# Shaping a nanobody against a VapC family toxin

A tyrosine on one of the target's helices is the landmark of this site, which also takes in hydrophobic side chains and acidic groups. The target is a type II toxin-antitoxin system VapC family toxin from Spirosomataceae, and the binder is a 125-residue nanobody. All structures and effects on binding described here come from computation, not laboratory measurement.

Target sequence: MIYFDTDVLINYLIEQDSVKNQKAIQLYQEASKNGVFFCSLLCLQEAAFVLARLKVSANDIKTMVDGLMTSQTVNYDVVNYRRAIELARKIGFQNINDCIHTALAETHCKELYTFNQSDFKKIQKHTQLK

Starting nanobody: EVQLVESGGGLVEAGGSLRLSCVASGLTLSNFSTAWFRQVPGQEREFVSHIRFGDDSTYYADSVKGRFTISRDNAKNAMYLQMNELKPDDTAVYYCAATLNLFTEFYGDRLYAFWGQGTQVTVSS

The two are predicted to dock like this:
Amino acid sequence: MIYFDTDVLINYLIEQDSVKNQKAIQLYQEASKNGVFFCSLLCLQEAAFVLARLKVSANDIKTMVDGLMTSQTVNYDVVNYRRAIELARKIGFQNINDCIHTALAETHCKELYTFNQSDFKKIQKHTQLK
Amino acid sequence: EVQLVESGGGLVEAGGSLRLSCVASGLTLSNFSTAWFRQVPGQEREFVSHIRFGDDSTYYADSVKGRFTISRDNAKNAMYLQMNELKPDDTAVYYCAATLNLFTEFYGDRLYAFWGQGTQVTVSS
């Protein structure tokens, strides 16, 4: 499975940056074709908030998040939370959501896709994710 | 796994009719904007028609307006293209496509994430 971070999902759903949008479409298509697309309820929650800030209509937001949801979509649990706290202790609690994304990806996936490489560089030292 | 499968293509005389079907698996088609494109070998894909997610509004290329009707059956997870008054210029491979992208250009094939394998439509004079 491949964990799609919220930033990649947003760049698929809305064309804000032409290059990132085309890359996100390609990544989503390839992962879905191969049955390895993964996103969490935390990603969908964050995406819904961002889409609302971008003034996407409530009906369109509902349709988009429903369309991304799969049978593999899960929320984090206490084990993921404890792992995320361990990561945040090392890299800073201001990054707690990225630590939760990482903990979920460690449990369910082999890779994590992000367009925000700088934020994840600190986490990469403490995880085996690619 | 997401799969779109077209059917209903074939050989038909000019003035005749065909109905194309696209059945989806691995996604709920009603949550997606869906489209038909067509392609003649050696040419770029040409937009034919689409249904927008949300409000189900429909759009048609000028070359097919009044002759083609796009529709969707959510219970069967399927999309259709009813093609009437067919002309030799309608000869092409027809593809169904789907996307969740919120787009301002409905006609660009680059915005569609999922594609079928295509079905051949041949209109004889």
């Amino acid at each position: 499975m491949i964990y799609f971070d919220t930033d990649v999902l947003i760049n698929y759903l809305i064309e804000q940056d032409s290059v990132k949008n085309q890359k996100a479409i390609q990544l989503y298509q390839e992962a879905s074709k191969n049955g390895v697309f993964f996103c969490s309820l935390l990603c969908l929650q964050e995406a819904a908030f961002v889409l609302a800030r971008l003034k996407v209509s409530a009906n369109d937001i509902k349709t988009m998040v429903d369309g991304l949801m799969t049978s593999q979509t899960v929320n984090y649990d206490v084990v993921n939370y404890r792992r995320a706290i361990e990561l945040a202790r090392k890299i800073g609690f201001q990054n707690i959501n990225d630590c939760i994304h990482t903990a979920l990806a460690e449990t369910h996936c082999k890779e994590l896709y992000t367009f925000n490489q700088s934020d994840f560089k600190k986490i990469q030292k403490h995880t085996q994710l690619k | 796994e997401v799969q779109l499968v077209e059917s209903g293509g074939g050989l038909v005389e000019a003035g005749g009719s065909l109905r194309l079907s696209c059945v989806a698996s691995g996604l709920t088609l009603s949550n997606f904007s869906t489209a038909w494109f067509r392609q003649v070998p050696g040419q770029e894909r040409e937009f034919v028609s689409h249904i927008r997610f949300g409000d189900d509004s429909t759009y048609y290329a000028d070359s097919v307006k009044g002759r083609f009707t796009i529709s969707r059956d959510n219970a069967k997870n399927a999309m259709y293209l009813q093609m009437n008054e067919l002309k030799p210029d309608d000869t092409a491979v027809y593809y169904c496509a789907a996307t969740l992208n919120l787009f301002t250009e409905f006609y660009g094939d680059r915005l569609y994430a999922f594609w079928g394998q295509g079905t051949q439509v041949t209109v004889s004079s």

Residues are numbered sequentially along each chain, without an antibody numbering scheme. Each step changes the template, meaning the best design so far.

## Step 1: F53I

Binder Phe53, in CDR2, rests against target Asp60, Thr63 and Met64. Would F53I make the nanobody bind any differently from the template?

Prediction: Yes, more weakly. No reliable pose emerges. Isoleucine is hydrophobic too, but probably cannot cover this helix as a flat ring does.

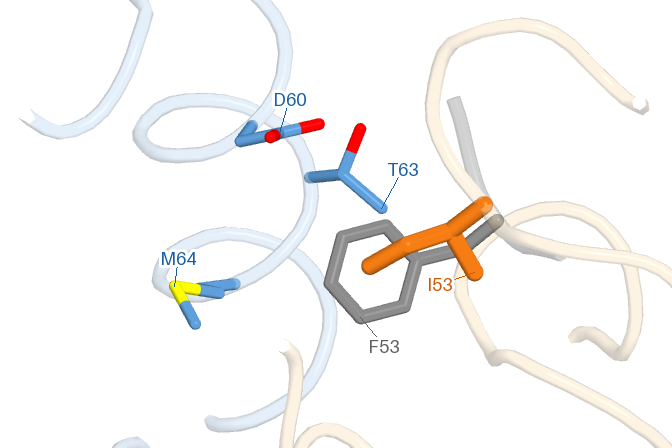
F53I beside target Asp60, Thr63 and Met64, with the old side chain gray, the new one orange and target residues blue. Here and below, any dashes link polar atoms that lie close in one sampled model; only those that persist from model to model count as bonds in the text.

## Step 2: R52Q

Binder Arg52, in CDR2, forms a salt bridge with target Asp60. Assume R52Q is introduced. Is binding predicted to drop?

Prediction: Yes, it drops. The model cannot place the variant with confidence, plausibly because neutral glutamine offers the aspartate no opposing charge.

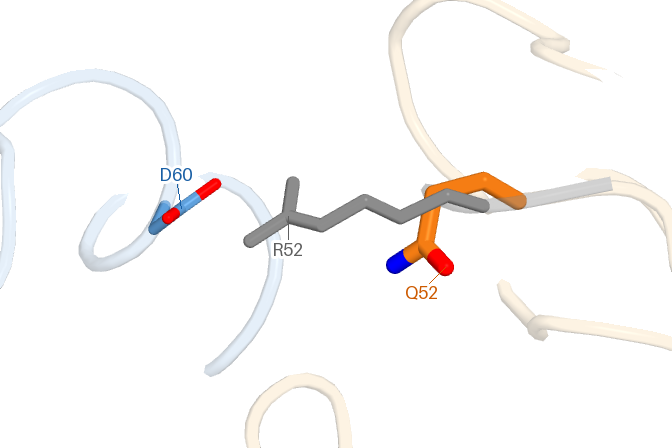
R52Q with target Asp60.

## Step 3: A113L

In CDR3, binder Ala113 sits against target Tyr12, and its backbone hydrogen-bonds to target Gln29. Would A113L be expected to raise or lower binding?

Prediction: Lower it, most likely. The binding arrangement becomes uncertain, suggesting that a space suited to a methyl group is too tight for leucine.

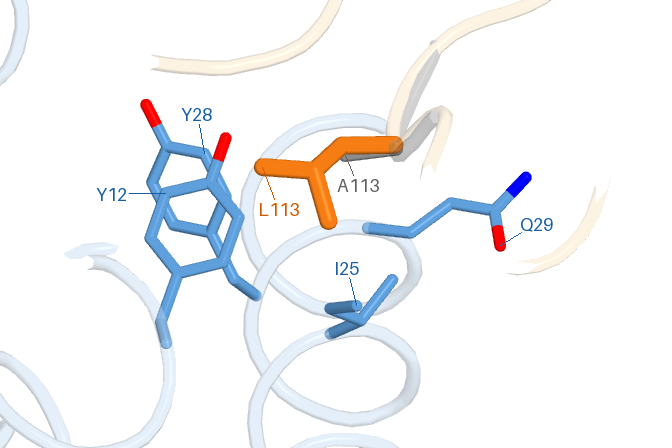
A113L overlaid on the earlier design's pose, with target Tyr12, Ile25, Tyr28 and Gln29.

## Step 4: F103S

Binder Phe103, in CDR3, has no consistent contact with the target. Would swapping the template for the F103S variant improve our hit?

Prediction: Yes, a large improvement. Serine makes no lasting contact either, so contacts do not explain the gain. Perhaps a small, neutral residue lets the loop settle more easily. F103S is carried forward.

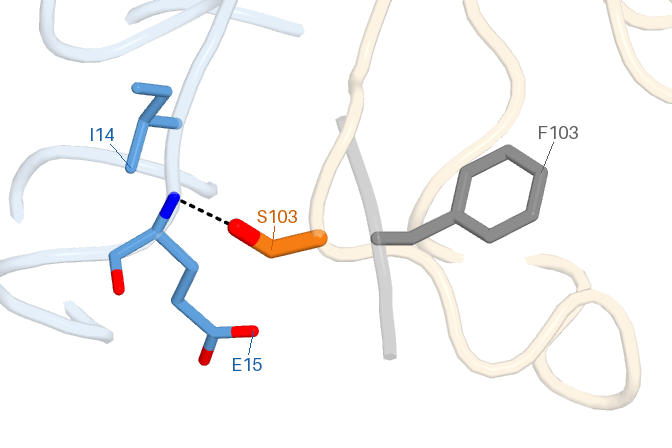
F103S near target Ile14 and Glu15.

## Step 5: S103D

The binder's new Ser103 lies near target Ile14 and Glu15 without steadily engaging them. Assess whether S103D damages binding.

Prediction: It does; binding suffers badly. No dependable pose is found. Aspartate may be repelled by target Glu15, so being small and polar seems insufficient here.

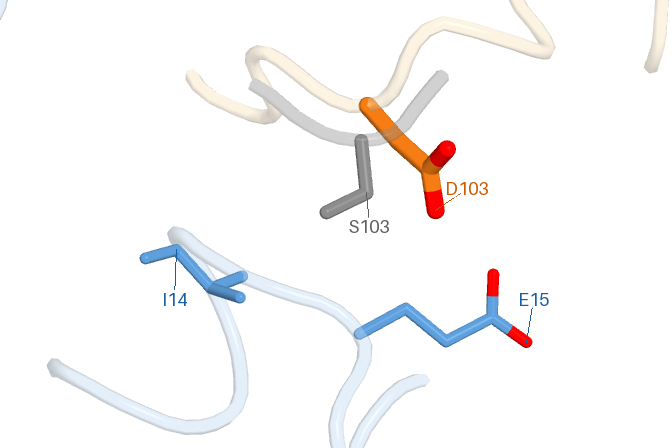
S103D overlaid on the earlier design's pose, with target Ile14 and Glu15.

## Step 6: L100F

Binder Leu100, in CDR3, nestles among target Tyr12, Leu13, Gly67 and Leu68, with a backbone hydrogen bond to Tyr12. Up, down or flat: how does L100F affect binding?

Prediction: Down, sharply. The complex loses its well-defined arrangement. The rigid ring is probably too bulky for this hollow.

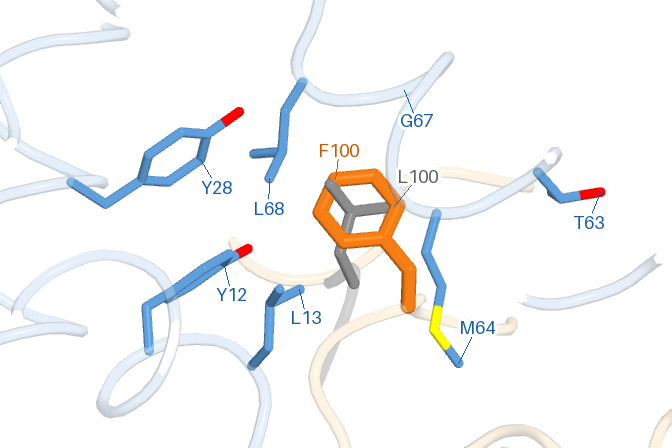
L100F amid target Tyr12, Leu13, Gly67, Leu68 and their neighbors.

## Step 7: N101T

Binder Asn101, in CDR3, hydrogen-bonds to the backbone of target Tyr12. Would N101T leave the nanobody binding any differently?

Prediction: Yes, more strongly. Threonine keeps that bond, and binder Thr99 gains its own to target Tyr12, although binder Glu105 now approaches the like-charged target Glu15. The branched side chain may steady the loop. N101T joins the template.

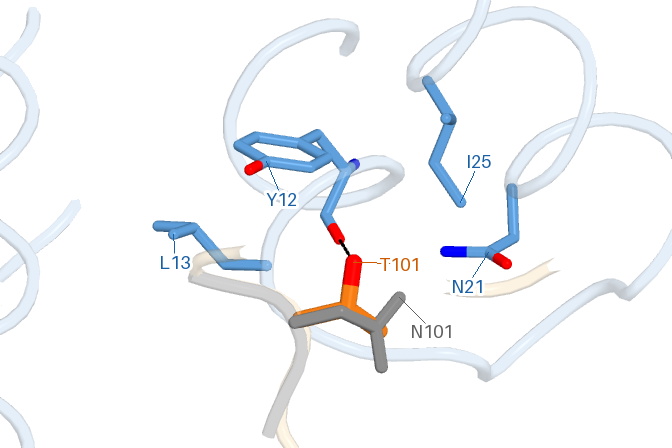
N101T with target Tyr12, Leu13, Asn21 and Ile25.

## Step 8: L102A

In CDR3, binder Leu102 touches target Ile14, Val56 and Met64, and shares a backbone-to-backbone hydrogen bond with target Leu13. Suppose L102A is made. Is binding predicted to drop?

Prediction: Yes, it falls. The backbone bond survives, but the side-chain packing disappears. Alanine appears too short to reach this hydrophobic patch.

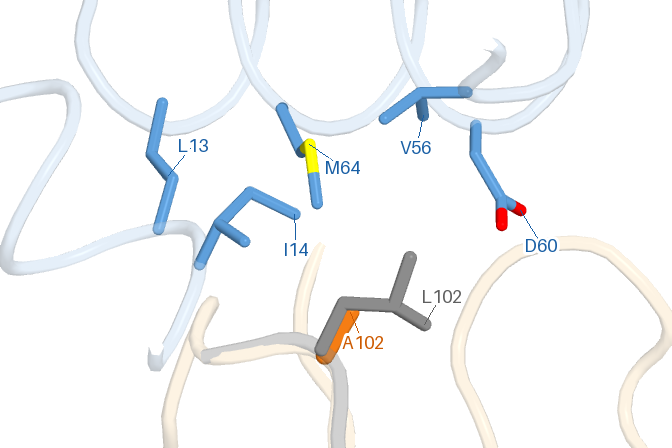
L102A with target Leu13, Ile14, Val56, Asp60 and Met64.

## Step 9: R110L

Binder Arg110, in CDR3, forms a salt bridge with target Glu15 and lies along target Gln22, to which its backbone hydrogen-bonds. Would R110L be expected to raise or lower binding?

Prediction: Most likely lower it. Of those contacts, only the backbone bond remains. Leucine cannot pair with glutamate, which probably accounts for the loss.

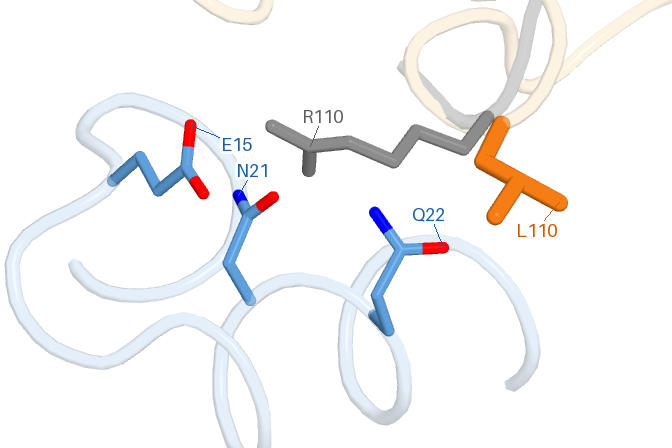
R110L with target Glu15, Asn21 and Gln22.

## Step 10: R110G

The template retains Arg110 and its contacts with target Glu15 and Gln22. Would the R110G variant improve our hit?

Prediction: No, a major setback. The model settles on no trustworthy pose. Glycine removes the charge and may also loosen the loop, which could explain why it fares worse than leucine.

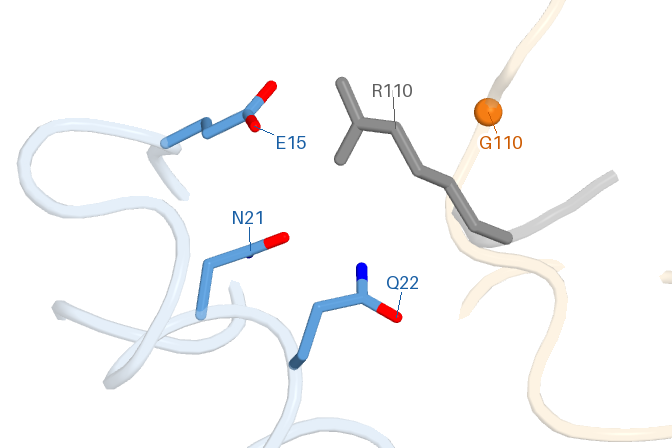
R110G overlaid on the earlier design's pose, with target Glu15, Asn21 and Gln22.

## Step 11: L100I

Binder Leu100 fills the hollow lined by target Tyr12, Leu13, Gly67 and Leu68. Assess whether switching to its isomer, L100I, damages binding.

Prediction: It does, severely. Isoleucine keeps leucine's contacts and adds target Met64, while binder Ser103 gains a hydrogen bond to target Glu15. However, binder Val2, in the framework, loses its backbone bond and packing with target Ser32. Branching nearer the backbone may shift how the nanobody sits, though the local contacts hardly explain so large a loss.

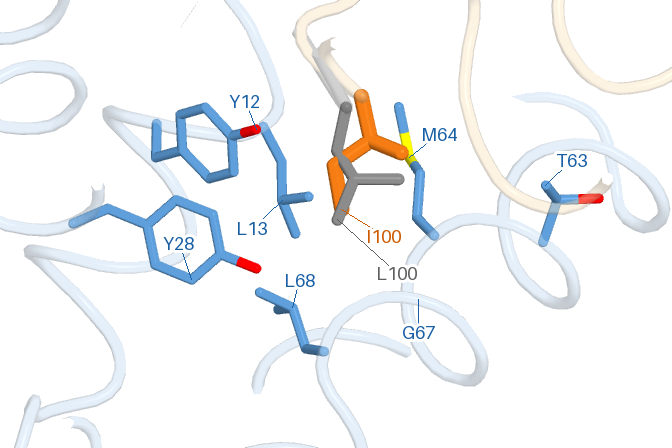
L100I with target Tyr12, Leu13, Met64, Gly67, Leu68 and their neighbors.

## Step 12: L100Q

Binder Leu100 meets target Tyr12, Leu13, Gly67 and Leu68 with a wholly nonpolar side chain. Up, down or flat: what does L100Q do to binding?

Prediction: Down. Glutamine hydrogen-bonds to the backbone of target Thr63 and Met64 but loses Leu68. Binder Leu102 and Ser103 gain bonds to target Glu15, while binder Thr99 lets go of target Tyr12 and binder Ala113 of target Tyr28. Flexible glutamine may adapt better than phenylalanine or isoleucine, yet its polar bonds apparently cannot replace leucine's fit.

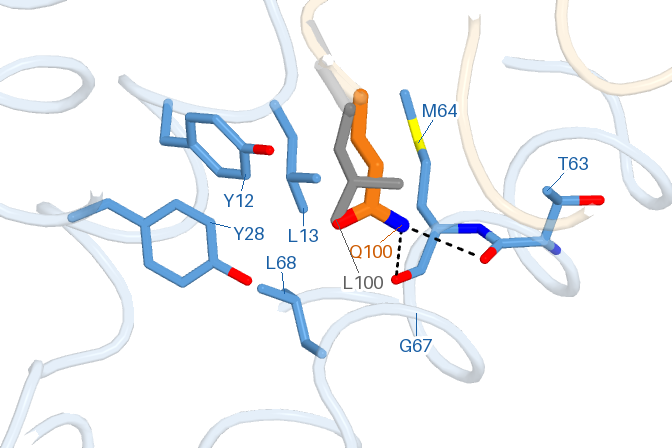
L100Q with target Tyr12, Thr63, Met64, Leu68 and their neighbors.

## Step 13: R110P

Binder Arg110 meets target Glu15 through its charge and target Gln22 through both backbone and side chain. Would R110P change how the nanobody binds?

Prediction: Yes, it binds far more weakly. Proline keeps only the backbone bond to Gln22. Binder Thr99 also loses its bond to target Tyr12, and binder Ala113 its contact with target Tyr28. Besides removing the charge, proline probably distorts the loop.

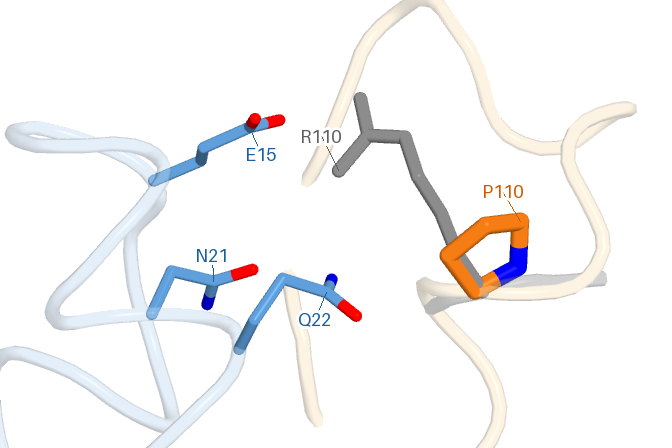
R110P with target Glu15, Asn21 and Gln22.

## Step 14: F53K

The ring of binder Phe53 covers target Thr63, Met64 and the acidic Asp60. Assume F53K is introduced. Is binding predicted to drop?

Prediction: Yes, steeply. No convincing pose results. Lysine could in principle pair with Asp60, but like isoleucine it lacks the broad face this surface seems to favor.

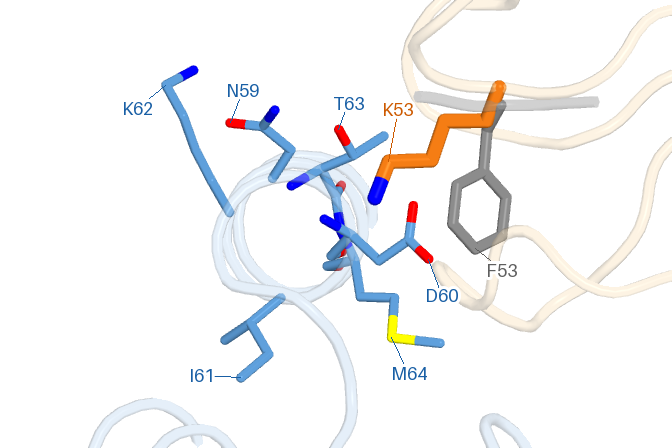
F53K overlaid on the earlier design's pose, with target Asn59 through Met64.

## Step 15: L111H

Binder Leu111, in CDR3, only grazes target Glu15, Asn21, Gln22 and Ile25. Would L111H be expected to raise or lower binding?

Prediction: Raise it, most likely. Histidine lies against target Glu15 and hydrogen-bonds to it, although binder Arg110 stops packing against target Gln22. A hydrogen-bond donor probably suits this polar edge better than leucine. L111H enters the template.

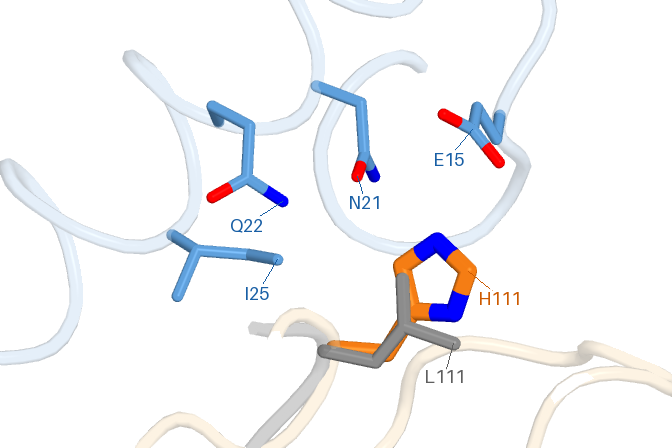
L111H with target Glu15, Asn21, Gln22 and Ile25.

## Step 16: R52S

Binder Arg52 still pairs with target Asp60. Would swapping the template for the R52S variant improve our hit?

Prediction: No, a setback. Serine finds no stable partner, and binder Thr99 loses its bond to target Tyr12. As with glutamine, the missing salt bridge is the likely cause.

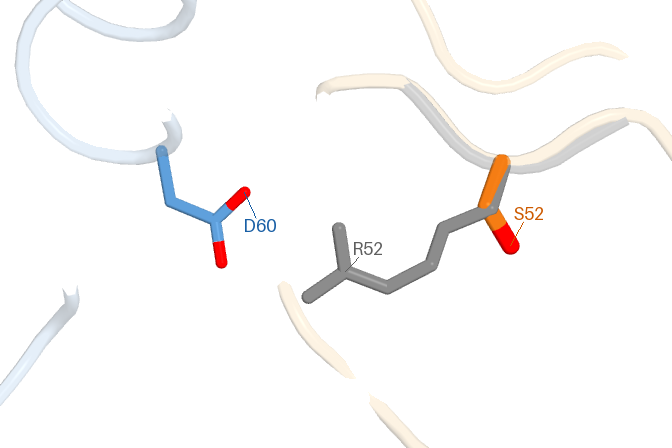
R52S with target Asp60.

## Step 17: F32Y

Binder Phe32, in CDR1, brushes target Tyr12, Tyr28 and Gly67. Assess whether F32Y damages binding.

Prediction: It doesn't; binding stays about level. Tyrosine hydrogen-bonds to target Tyr28 and the backbone of Gly67, but these bonds may merely repay the cost of shedding water from its hydroxyl. The template keeps Phe32.

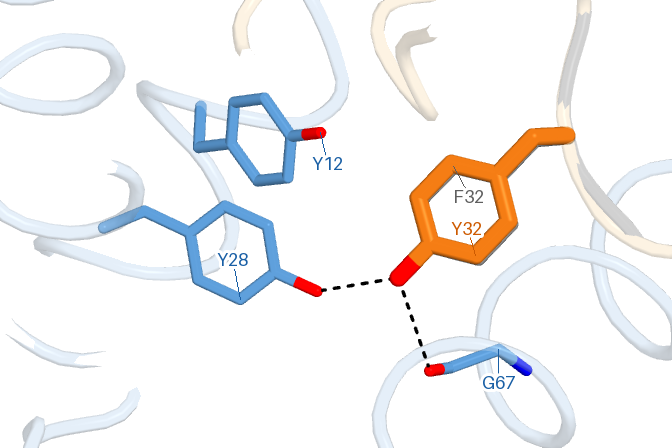
F32Y with target Tyr12, Tyr28 and Gly67.

## What this target wants

The best design carries N101T/F103S/L111H. It has a confidently modelled interface and is predicted to bind far better than the starting nanobody.

Final nanobody: EVQLVESGGGLVEAGGSLRLSCVASGLTLSNFSTAWFRQVPGQEREFVSHIRFGDDSTYYADSVKGRFTISRDNAKNAMYLQMNELKPDDTAVYYCAATLTLSTEFYGDRHYAFWGQGTQVTVSS

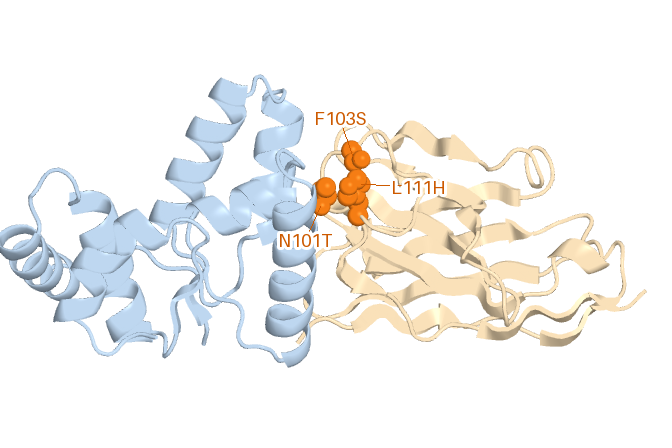
The whole final complex, with the target pale blue, the binder pale orange and side chains that differ from the start as orange spheres.

The predictions favor a close-fitting CDR3 around target Tyr12. Binder position 100 prefers leucine to aromatic, beta-branched or polar replacements. Binder Leu102 supplies the reach to target Ile14, Val56 and Met64, while Ala113 appears to need its small size. Threonine at binder position 101 keeps a bond to the Tyr12 backbone and is accompanied by another from Thr99.

In CDR2, the predictions favor the ring of Phe53 against target Thr63 and Met64, with Arg52 paired to target Asp60. Around target Glu15, they favor binder Arg110 for charge, His111 for hydrogen bonding and a small, neutral serine at 103. Binder Val2, Asn31, Gly54 and Phe114 also contact the target but remain untested.

The predictions argue against removing either of these arginines, especially for glycine or proline at binder position 110, and against an acid at 103 or extra bulk at 100 or 113. Additional hydrogen bonds alone do not assure better predicted binding, as L100Q and F32Y show.